# Side-chain replacements in an antibody Fv against an HD domain-containing protein

The surface covered on this HD domain-containing protein consists of a short loop, the helix ends on either side of it, and a neighbouring, largely nonpolar helical patch. The binder is an antibody Fv. All structures and outcomes described here are computed, and none comes from a binding measurement.

Target sequence: MTWSSPAVNHWTAAIDPVLSRALKAHDASIAEHCDRVASLAVLLGKAVGLLQHDLAVLTLSAHLHDIGKMDIPDAILRKAGPLDAMERAVMQTHSVRGEGIILAHRDLSFRKEIATVVRHHHEHWNGGGYPDGLRTGAIPLLSRILSVIDSYDAMTSPRPYHRVRTHAAALSTLDAERGVKHDPALLDAFLACRFK

Starting Fv: VH: EVQLVESGGGLVQPGGSLRLSCAASGFTDKYGQMHWVRQAPGKGLEWVASILVFIRTAYYADSVKGRFTISADTSKNTAYLQMNSLRAEDTAVYYCARESSEEDFFYWGQGTLVTVSS VL: DIQMTQSPSSLSASVGDRVTITCRASQSIPDDFAWYQQKPGKAPKLLIYSADKLESGVPSRFSGSRSGTDFTLTISSLQPEDFATYYCQQYYSRPITFGQGTKVEIK

Folding the sequences together gives this model.
Amino acid sequence: MTWSSPAVNHWTAAIDPVLSRALKAHDASIAEHCDRVASLAVLLGKAVGLLQHDLAVLTLSAHLHDIGKMDIPDAILRKAGPLDAMERAVMQTHSVRGEGIILAHRDLSFRKEIATVVRHHHEHWNGGGYPDGLRTGAIPLLSRILSVIDSYDAMTSPRPYHRVRTHAAALSTLDAERGVKHDPALLDAFLACRFK
Amino acid sequence: EVQLVESGGGLVQPGGSLRLSCAASGFTDKYGQMHWVRQAPGKGLEWVASILVFIRTAYYADSVKGRFTISADTSKNTAYLQMNSLRAEDTAVYYCARESSEEDFFYWGQGTLVTVSS
Amino acid sequence: DIQMTQSPSSLSASVGDRVTITCRASQSIPDDFAWYQQKPGKAPKLLIYSADKLESGVPSRFSGSRSGTDFTLTISSLQPEDFATYYCQQYYSRPITFGQGTKVEIK
Repeated sequence: MTWSSPAVNHWTAAIDPVLSRALKAHDASIAEHCDRVASLAVLLGKAVGLLQHDLAVLTLSAHLHDIGKMDIPDAILRKAGPLDAMERAVMQTHSVRGEGIILAHRDLSFRKEIATVVRHHHEHWNGGGYPDGLRTGAIPLLSRILSVIDSYDAMTSPRPYHRVRTHAAALSTLDAERGVKHDPALLDAFLACRFK
Repeated sequence: EVQLVESGGGLVQPGGSLRLSCAASGFTDKYGQMHWVRQAPGKGLEWVASILVFIRTAYYADSVKGRFTISADTSKNTAYLQMNSLRAEDTAVYYCARESSEEDFFYWGQGTLVTVSS
Repeated sequence: DIQMTQSPSSLSASVGDRVTITCRASQSIPDDFAWYQQKPGKAPKLLIYSADKLESGVPSRFSGSRSGTDFTLTISSLQPEDFATYYCQQYYSRPITFGQGTKVEIK
């Protein structure tokens, strides 16, 4: 099965040039990750029946979901090897820091909606995520979509000290996290999508 | 041929409950959306509820929130509207509808009448 | 919520007349907008989707257009079978909303 990206022209609000450029200037690989997540998130959002307003919010949220990493110290952000418990705690703040950056950017369309989605994009279906430990339906739908796509991109894209997984291996890993990290219904929708 | 068939309408007293069904046939995609739209006698169309069937996410008009529940059974290709705490203003013909590929409401059922009166 | 304000509420016209019906959105929306025709005792029928695209099987005398937040349905030459009530709808965001309707009566 071959993956392809459809055109997203009808689904996107204008990408915010200020925040997008700032993220890219800070770290191009994080910006590229966010852009790939946006492309796949729109496909899943369309497949599950989101209307254009929510697709626009999803797209912008995906492009900016890691914006808070601009405020993570480089020694932690770029560390070769695993993070210790303190470093993980600092890294986890990127969701709240991203929310703050977005709320401060007063000209951004859908500002408050995007900030909420970005804050919660690491919540886990079982309540074991961060920052608030939300569970199940308390997690914003768009954050649950991002959670699936973010995990998939992390497994299938090149990164230092990381073997790229095949599509099939990534899906198997996602399925193992069903009901733990990921919303089972959204995971089912992602698995049913036939990306060529 | 694509068809939507509503059932379960009838006469009910205020405060009562009723469950509407919408059976879909002829669709090749089981994972779309189902919608309920109502029309009070002599009045316009009012969207009531939608369900994103595959992910079971539901949306409601403010006028029915907390009283109505939309659900779906994908194995039967059927959507339901559970209506509780019914009021006289809920009296209407209830249509189910489904999107085409364009999210517009292209497919409509024939409607089922719900009358709420003493 | 996006309100759709439709005008006029009713009109009378002769066969052959050009008829226009306007629907105004309370805020900017893209082209996620539709027009429906409803005859007495029947379910609504889709005429126009994506603001200006004619549904298959709908006569070419029907057309839709958009200018800013104003959406217009035009019947270029009214026919007797066009006696009906017409509704606009936005499907850009939830809650999905309809206009209040325009009843078209043939003189």

Numbering is sequential along each chain, without an antibody scheme. Binder residues are marked VH or VL, and all others belong to the target. Each round is compared with the parent sequence, the best design up to that point.

Initially, VH Gln33 and VH Leu52 lie against loop residue Gly49, while VH Glu103, VL Arg94 and VL Ile96 meet Leu51. CDR-H2 covers the helical patch around Ala185, and VL holds Gln52 and His53.

## The Leu51 loop and the VL periphery

In round 1, VH E99Y in CDR-H3 is predicted to be beneficial and is carried forward. The glutamate has no stable target contact, whereas the tyrosine rests against Leu51. The Fv shifts, bringing VH Gln33 onto Leu51, and VL Arg94 leaves that leucine for a salt bridge with Asp54. An uncharged side chain with nonpolar surface probably suits this neighbourhood better than a carboxylate.

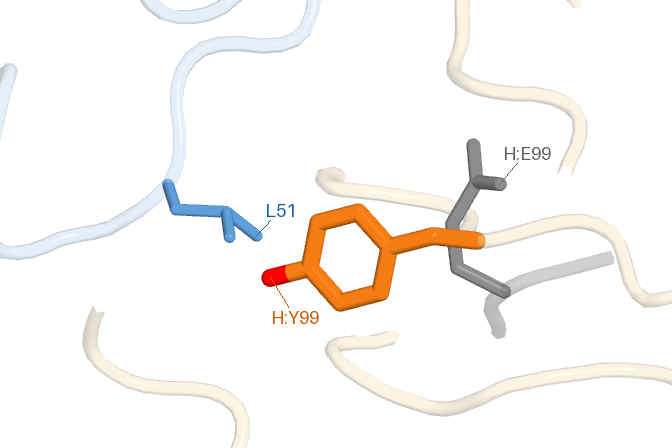
VH E99Y beside target Leu51, with the old side chain in gray, the new one in orange and the target in blue. Throughout, dashed lines are the polar contacts of just the one model drawn; the description keeps to bonds found in a majority of the models.

Round 2 pairs VL I29L in CDR-L1 with VL S50T in CDR-L2, and the predicted effect is neutral. The Fv moves, but neither position engages the target steadily before or after these conservative replacements. The parent sequence stands.

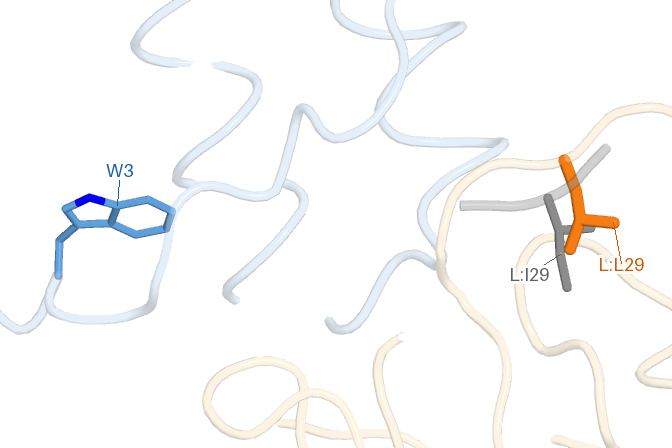
VL I29L with target Trp3.

## The helical patch and its surroundings

With VH F54G in round 3, predicted binding is stronger, and the glycine is kept. The CDR-H2 phenylalanine lies against Asp188 and Ala189, while glycine only grazes Ala185. Lost contact does not itself explain a gain. Removing a bulky ring beside an acidic residue, or freeing the backbone, may let the Fv settle into its altered position.

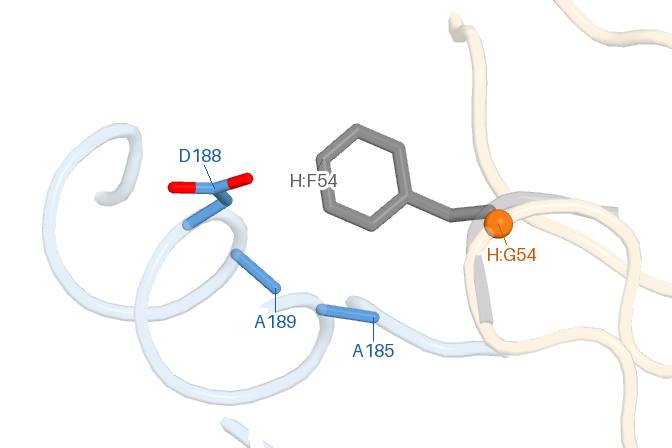
VH F54G with target Ala185, Asp188 and Ala189.

Round 4 introduces VH Y31H in CDR-H1, which is predicted to be deleterious and is dropped. The tyrosine contacts Val48 and Ala189 and hydrogen-bonds to the Ala189 backbone. Histidine touches Ala47 and Ala189 without that bond. Its smaller, more polar ring is plausibly a poorer match for these aliphatic side chains.

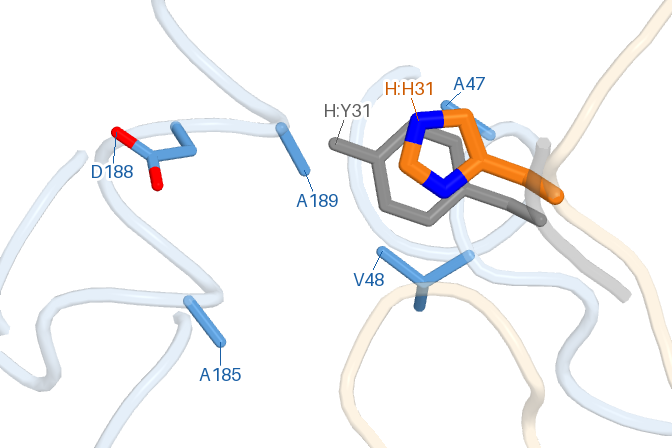
VH Y31H among target Ala47, Val48 and Ala189.

In round 5, VH M34L and VH I55L together strengthen predicted binding, and both enter the parent sequence. VH position 34 has no steady target contact with either side chain. VH Leu55 retains the isoleucine's contacts with Val48, Ala185 and Leu186 but loses Leu141, and VH Leu52 now reaches Leu50. Subtle repacking may be responsible, though neither replacement can be credited alone.

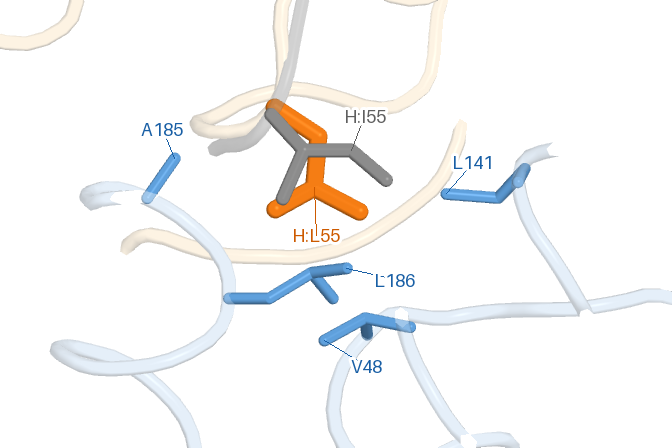
VH I55L with target Val48, Leu141, Ala185 and Leu186.

Round 6 combines VH G32N, VH L52T and VL P30I; predicted binding is much weaker, and all are discarded. VH Asn32 lacks the glycine's faint contact with Val48 and Gly49. VH Thr52 gives up Leu50 and merely brushes Val48, while VH Gln33 loses Leu51. VL Ile30 gains packing against Trp11, where proline only skims His10. A loosened hold on the target loop is a likely cause, but the individual effects are unresolved.

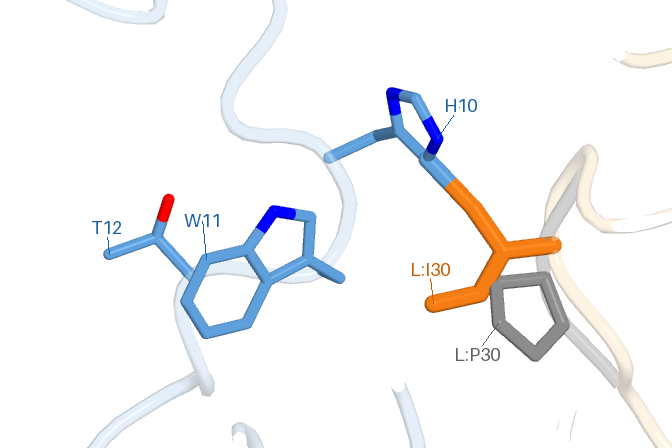
VL P30I with target His10, Trp11 and Thr12.

The round 7 set, VH Y31F, VH R56G and VL D32N, is predicted to be beneficial and is adopted. VH Phe31 keeps Val48 and Ala189 and adds Asp188, although it cannot hydrogen-bond to the Ala189 backbone. That bond therefore appears dispensable, suggesting that ring character matters more in round 4. VH position 56 makes no steady contact in either form, and VL position 32 stays against Gln52. The gain belongs to the set as a whole.

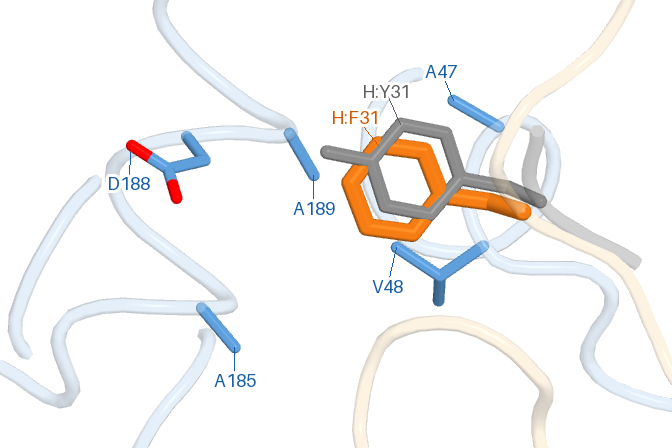
VH Y31F with target Val48, Asp188 and Ala189.

## The segment from Lys46 to Asp54

Round 8 tests VL P30T in CDR-L1, which leaves predicted binding about the same and is not retained. Both side chains scarcely reach Gln52. Elsewhere, VL Tyr92 gains a main-chain hydrogen bond with Gln52 and VL Ile96 loses Leu51, changes that may offset each other.

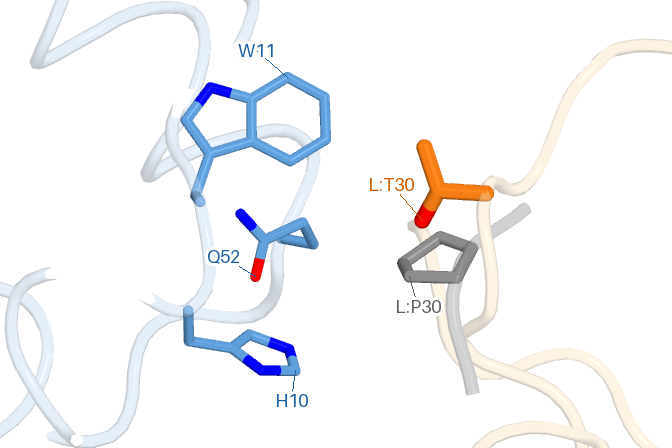
VL P30T with target His10, Trp11 and Gln52.

In round 9, VL I96L in CDR-L3 is predicted to be neutral, so isoleucine stays. The differently branched leucine makes only marginal contact with Leu51, while VL Pro30 comes against Trp11. Close packing from VL position 96 does not seem essential.

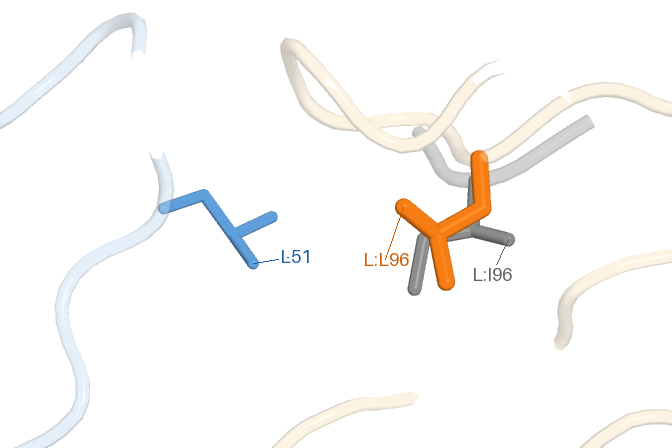
VL I96L beside target Leu51.

Round 10 brings together VH Q33S, VH Y99L and VH S101Y, with a neutral predicted result and no change to the parent sequence. VH Ser33 touches Gly49 but lacks the glutamine's hydrogen bond to that backbone and its contact with Leu51. VH Leu99 hardly reaches Leu51. VH Tyr101 exchanges the serine's bond to the Lys46 backbone for packing against Lys46 and Ala47. As the Fv shifts, VH Leu52 meets Gly49 and VL Tyr92 forms a main-chain bond with Gln52, so the new contacts may compensate for those lost.

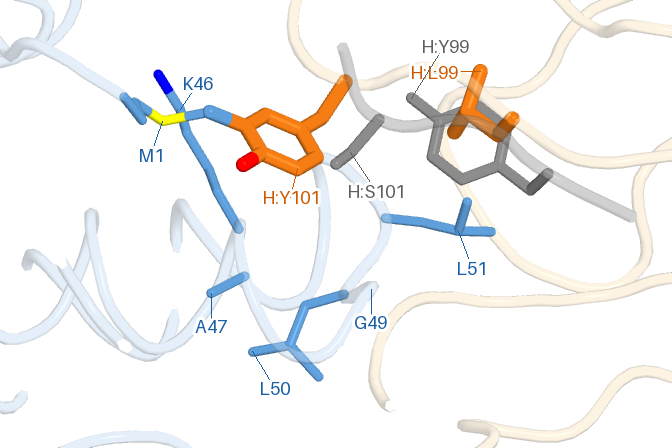
VH S101Y and VH Y99L with target Lys46, Ala47, Gly49 and Leu51.

In round 11, VH L55K, VL Y92W and VL R94I are predicted to be strongly deleterious and are rejected. The variant cannot be placed reliably on the target, so only the old contacts offer clues. Lysine would bring charge among Val48, Ala185 and Leu186, isoleucine cannot form the Asp54 salt bridge, and tryptophan might crowd Gln52 and His53. Any of these could contribute.

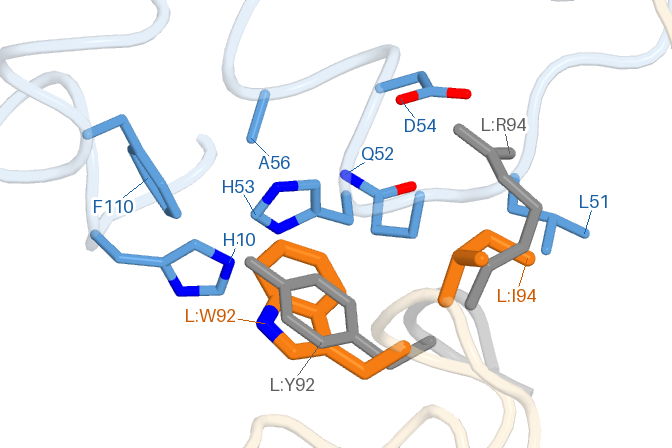
VL Y92W and VL R94I, overlaid on the parent's pose, with target Leu51, Gln52, His53 and Asp54.

VL S93T, in round 12, has a neutral predicted effect and is not kept. Serine and threonine both lie against His53, and the added methyl group brings no evident advantage.

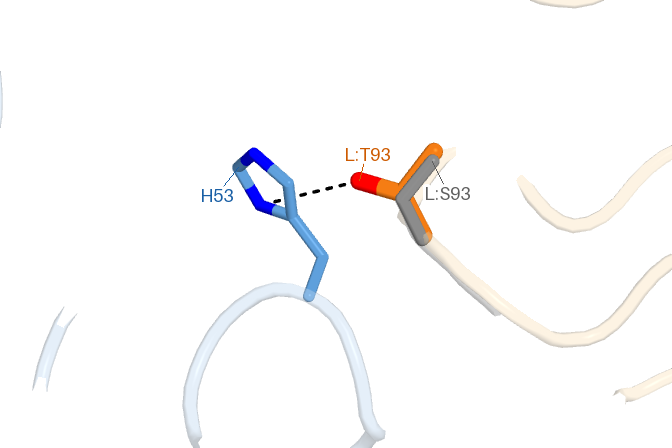
VL S93T beside target His53.

## Contacts on both sides of the target loop

Round 13 applies VH G32H, VH Y59P and VL N32D; predicted binding is weaker, and the parent sequence stays. VH His32 retains a faint contact with Val48 but not Gly49, and VH Pro59 loses the tyrosine's light touch on Leu141. VL Asp32 still meets Gln52. VL Tyr92 gains a main-chain bond with Gln52, and VL Ile96 loses Leu51. These modest changes explain little, although bulk in place of glycine or a rigid proline could distort the VH loops.

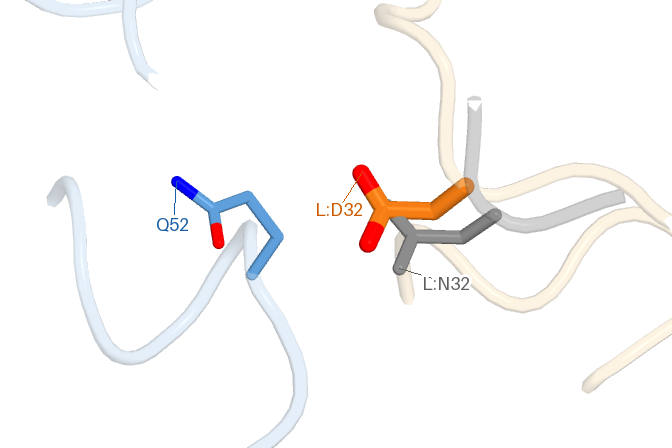
VL N32D beside target Gln52.

For round 14, VH S101N with VL S93Y is predicted to be neutral, and neither is adopted. VH Asn101 contacts Lys46 and Gly49 and bonds to the backbone of Leu50 instead of Lys46. VL Tyr93 remains on His53. In the shifted complex, VH Gln33 gains packing against Gly49 and VL Pro30 against Trp11, while VL Ile96 loses Leu51. Both replaced positions appear to have room for larger side chains.

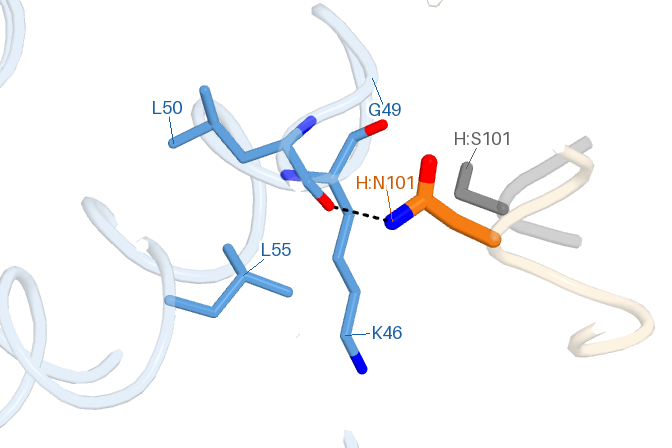
VH S101N with target Lys46, Gly49 and Leu50.

Round 15 restores two starting residues through VH L55I and VL N32D, leaving predicted binding essentially unchanged and the parent sequence in place. VH Ile55 covers Val48, Ala185 and Leu186 as leucine does, and VL Asp32 stays on Gln52. VL Pro30 gains Trp11, and VH Phe31 loses Val48. Unless the reversions cancel each other, the gains in rounds 5 and 7 may owe more to the accompanying replacements.

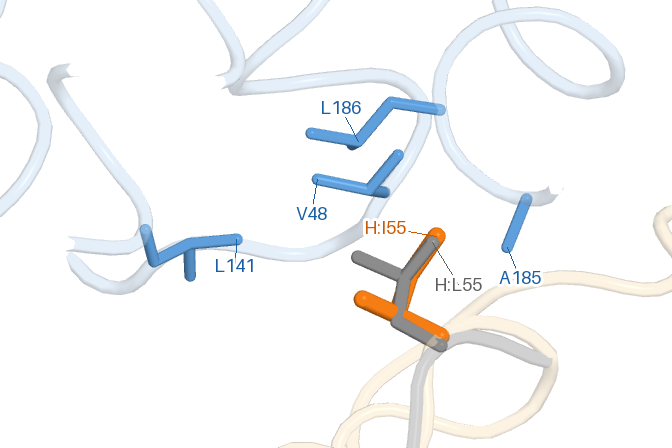
VH L55I with target Val48, Leu141, Ala185 and Leu186.

## The whole interface

The best design is the one from round 7, carrying VH Y31F, M34L, F54G, I55L, R56G and E99Y together with VL D32N. Its predicted binding is much stronger than that of the starting Fv, and its interface is modelled with confidence.

Final Fv: VH: EVQLVESGGGLVQPGGSLRLSCAASGFTDKFGQLHWVRQAPGKGLEWVASILVGLGTAYYADSVKGRFTISADTSKNTAYLQMNSLRAEDTAVYYCARYSSEEDFFYWGQGTLVTVSS VL: DIQMTQSPSSLSASVGDRVTITCRASQSIPDNFAWYQQKPGKAPKLLIYSADKLESGVPSRFSGSRSGTDFTLTISSLQPEDFATYYCQQYYSRPITFGQGTKVEIK

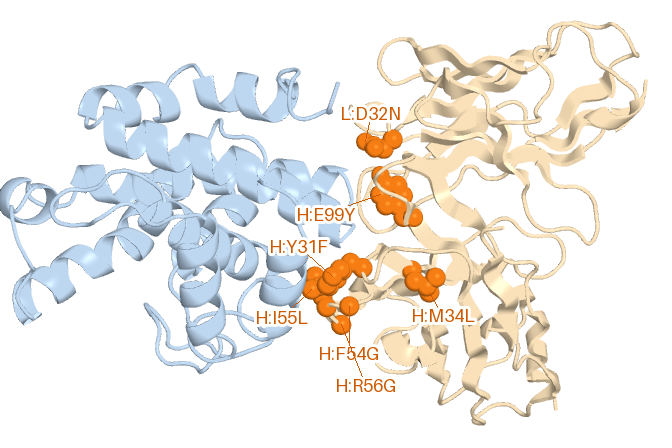
The final complex, with the target in pale blue, the binder in pale orange and side chains that differ from the start as orange spheres.

On the helical patch, the predictions favor a nonpolar aromatic ring at VH 31 against Ala189 and a branched aliphatic residue at VH 55 against Val48, Ala185 and Leu186. The two gains traced to single replacements are glycine for phenylalanine at VH 54 and tyrosine for glutamate at VH 99, beside Leu51.

Along the target loop and its flanks, the favored design adds polar anchors. VH Gln33 and VH Ser101 bond to the backbone of Gly49 and Lys46, VL Tyr92 makes a main-chain bond with His53, and VL Arg94 pairs with Asp54. The two VH bonds appear exchangeable for other contacts, and VL 93 and VL 96 tolerate the replacements tried.

The predictions disfavor histidine at VH 31. With less certainty, because these occur only in combinations, they also argue against enlarging VH Gly32, shortening VH Leu52, placing charge at VH 55 or proline at VH 59, enlarging VL Tyr92 and removing the positive charge at VL 94.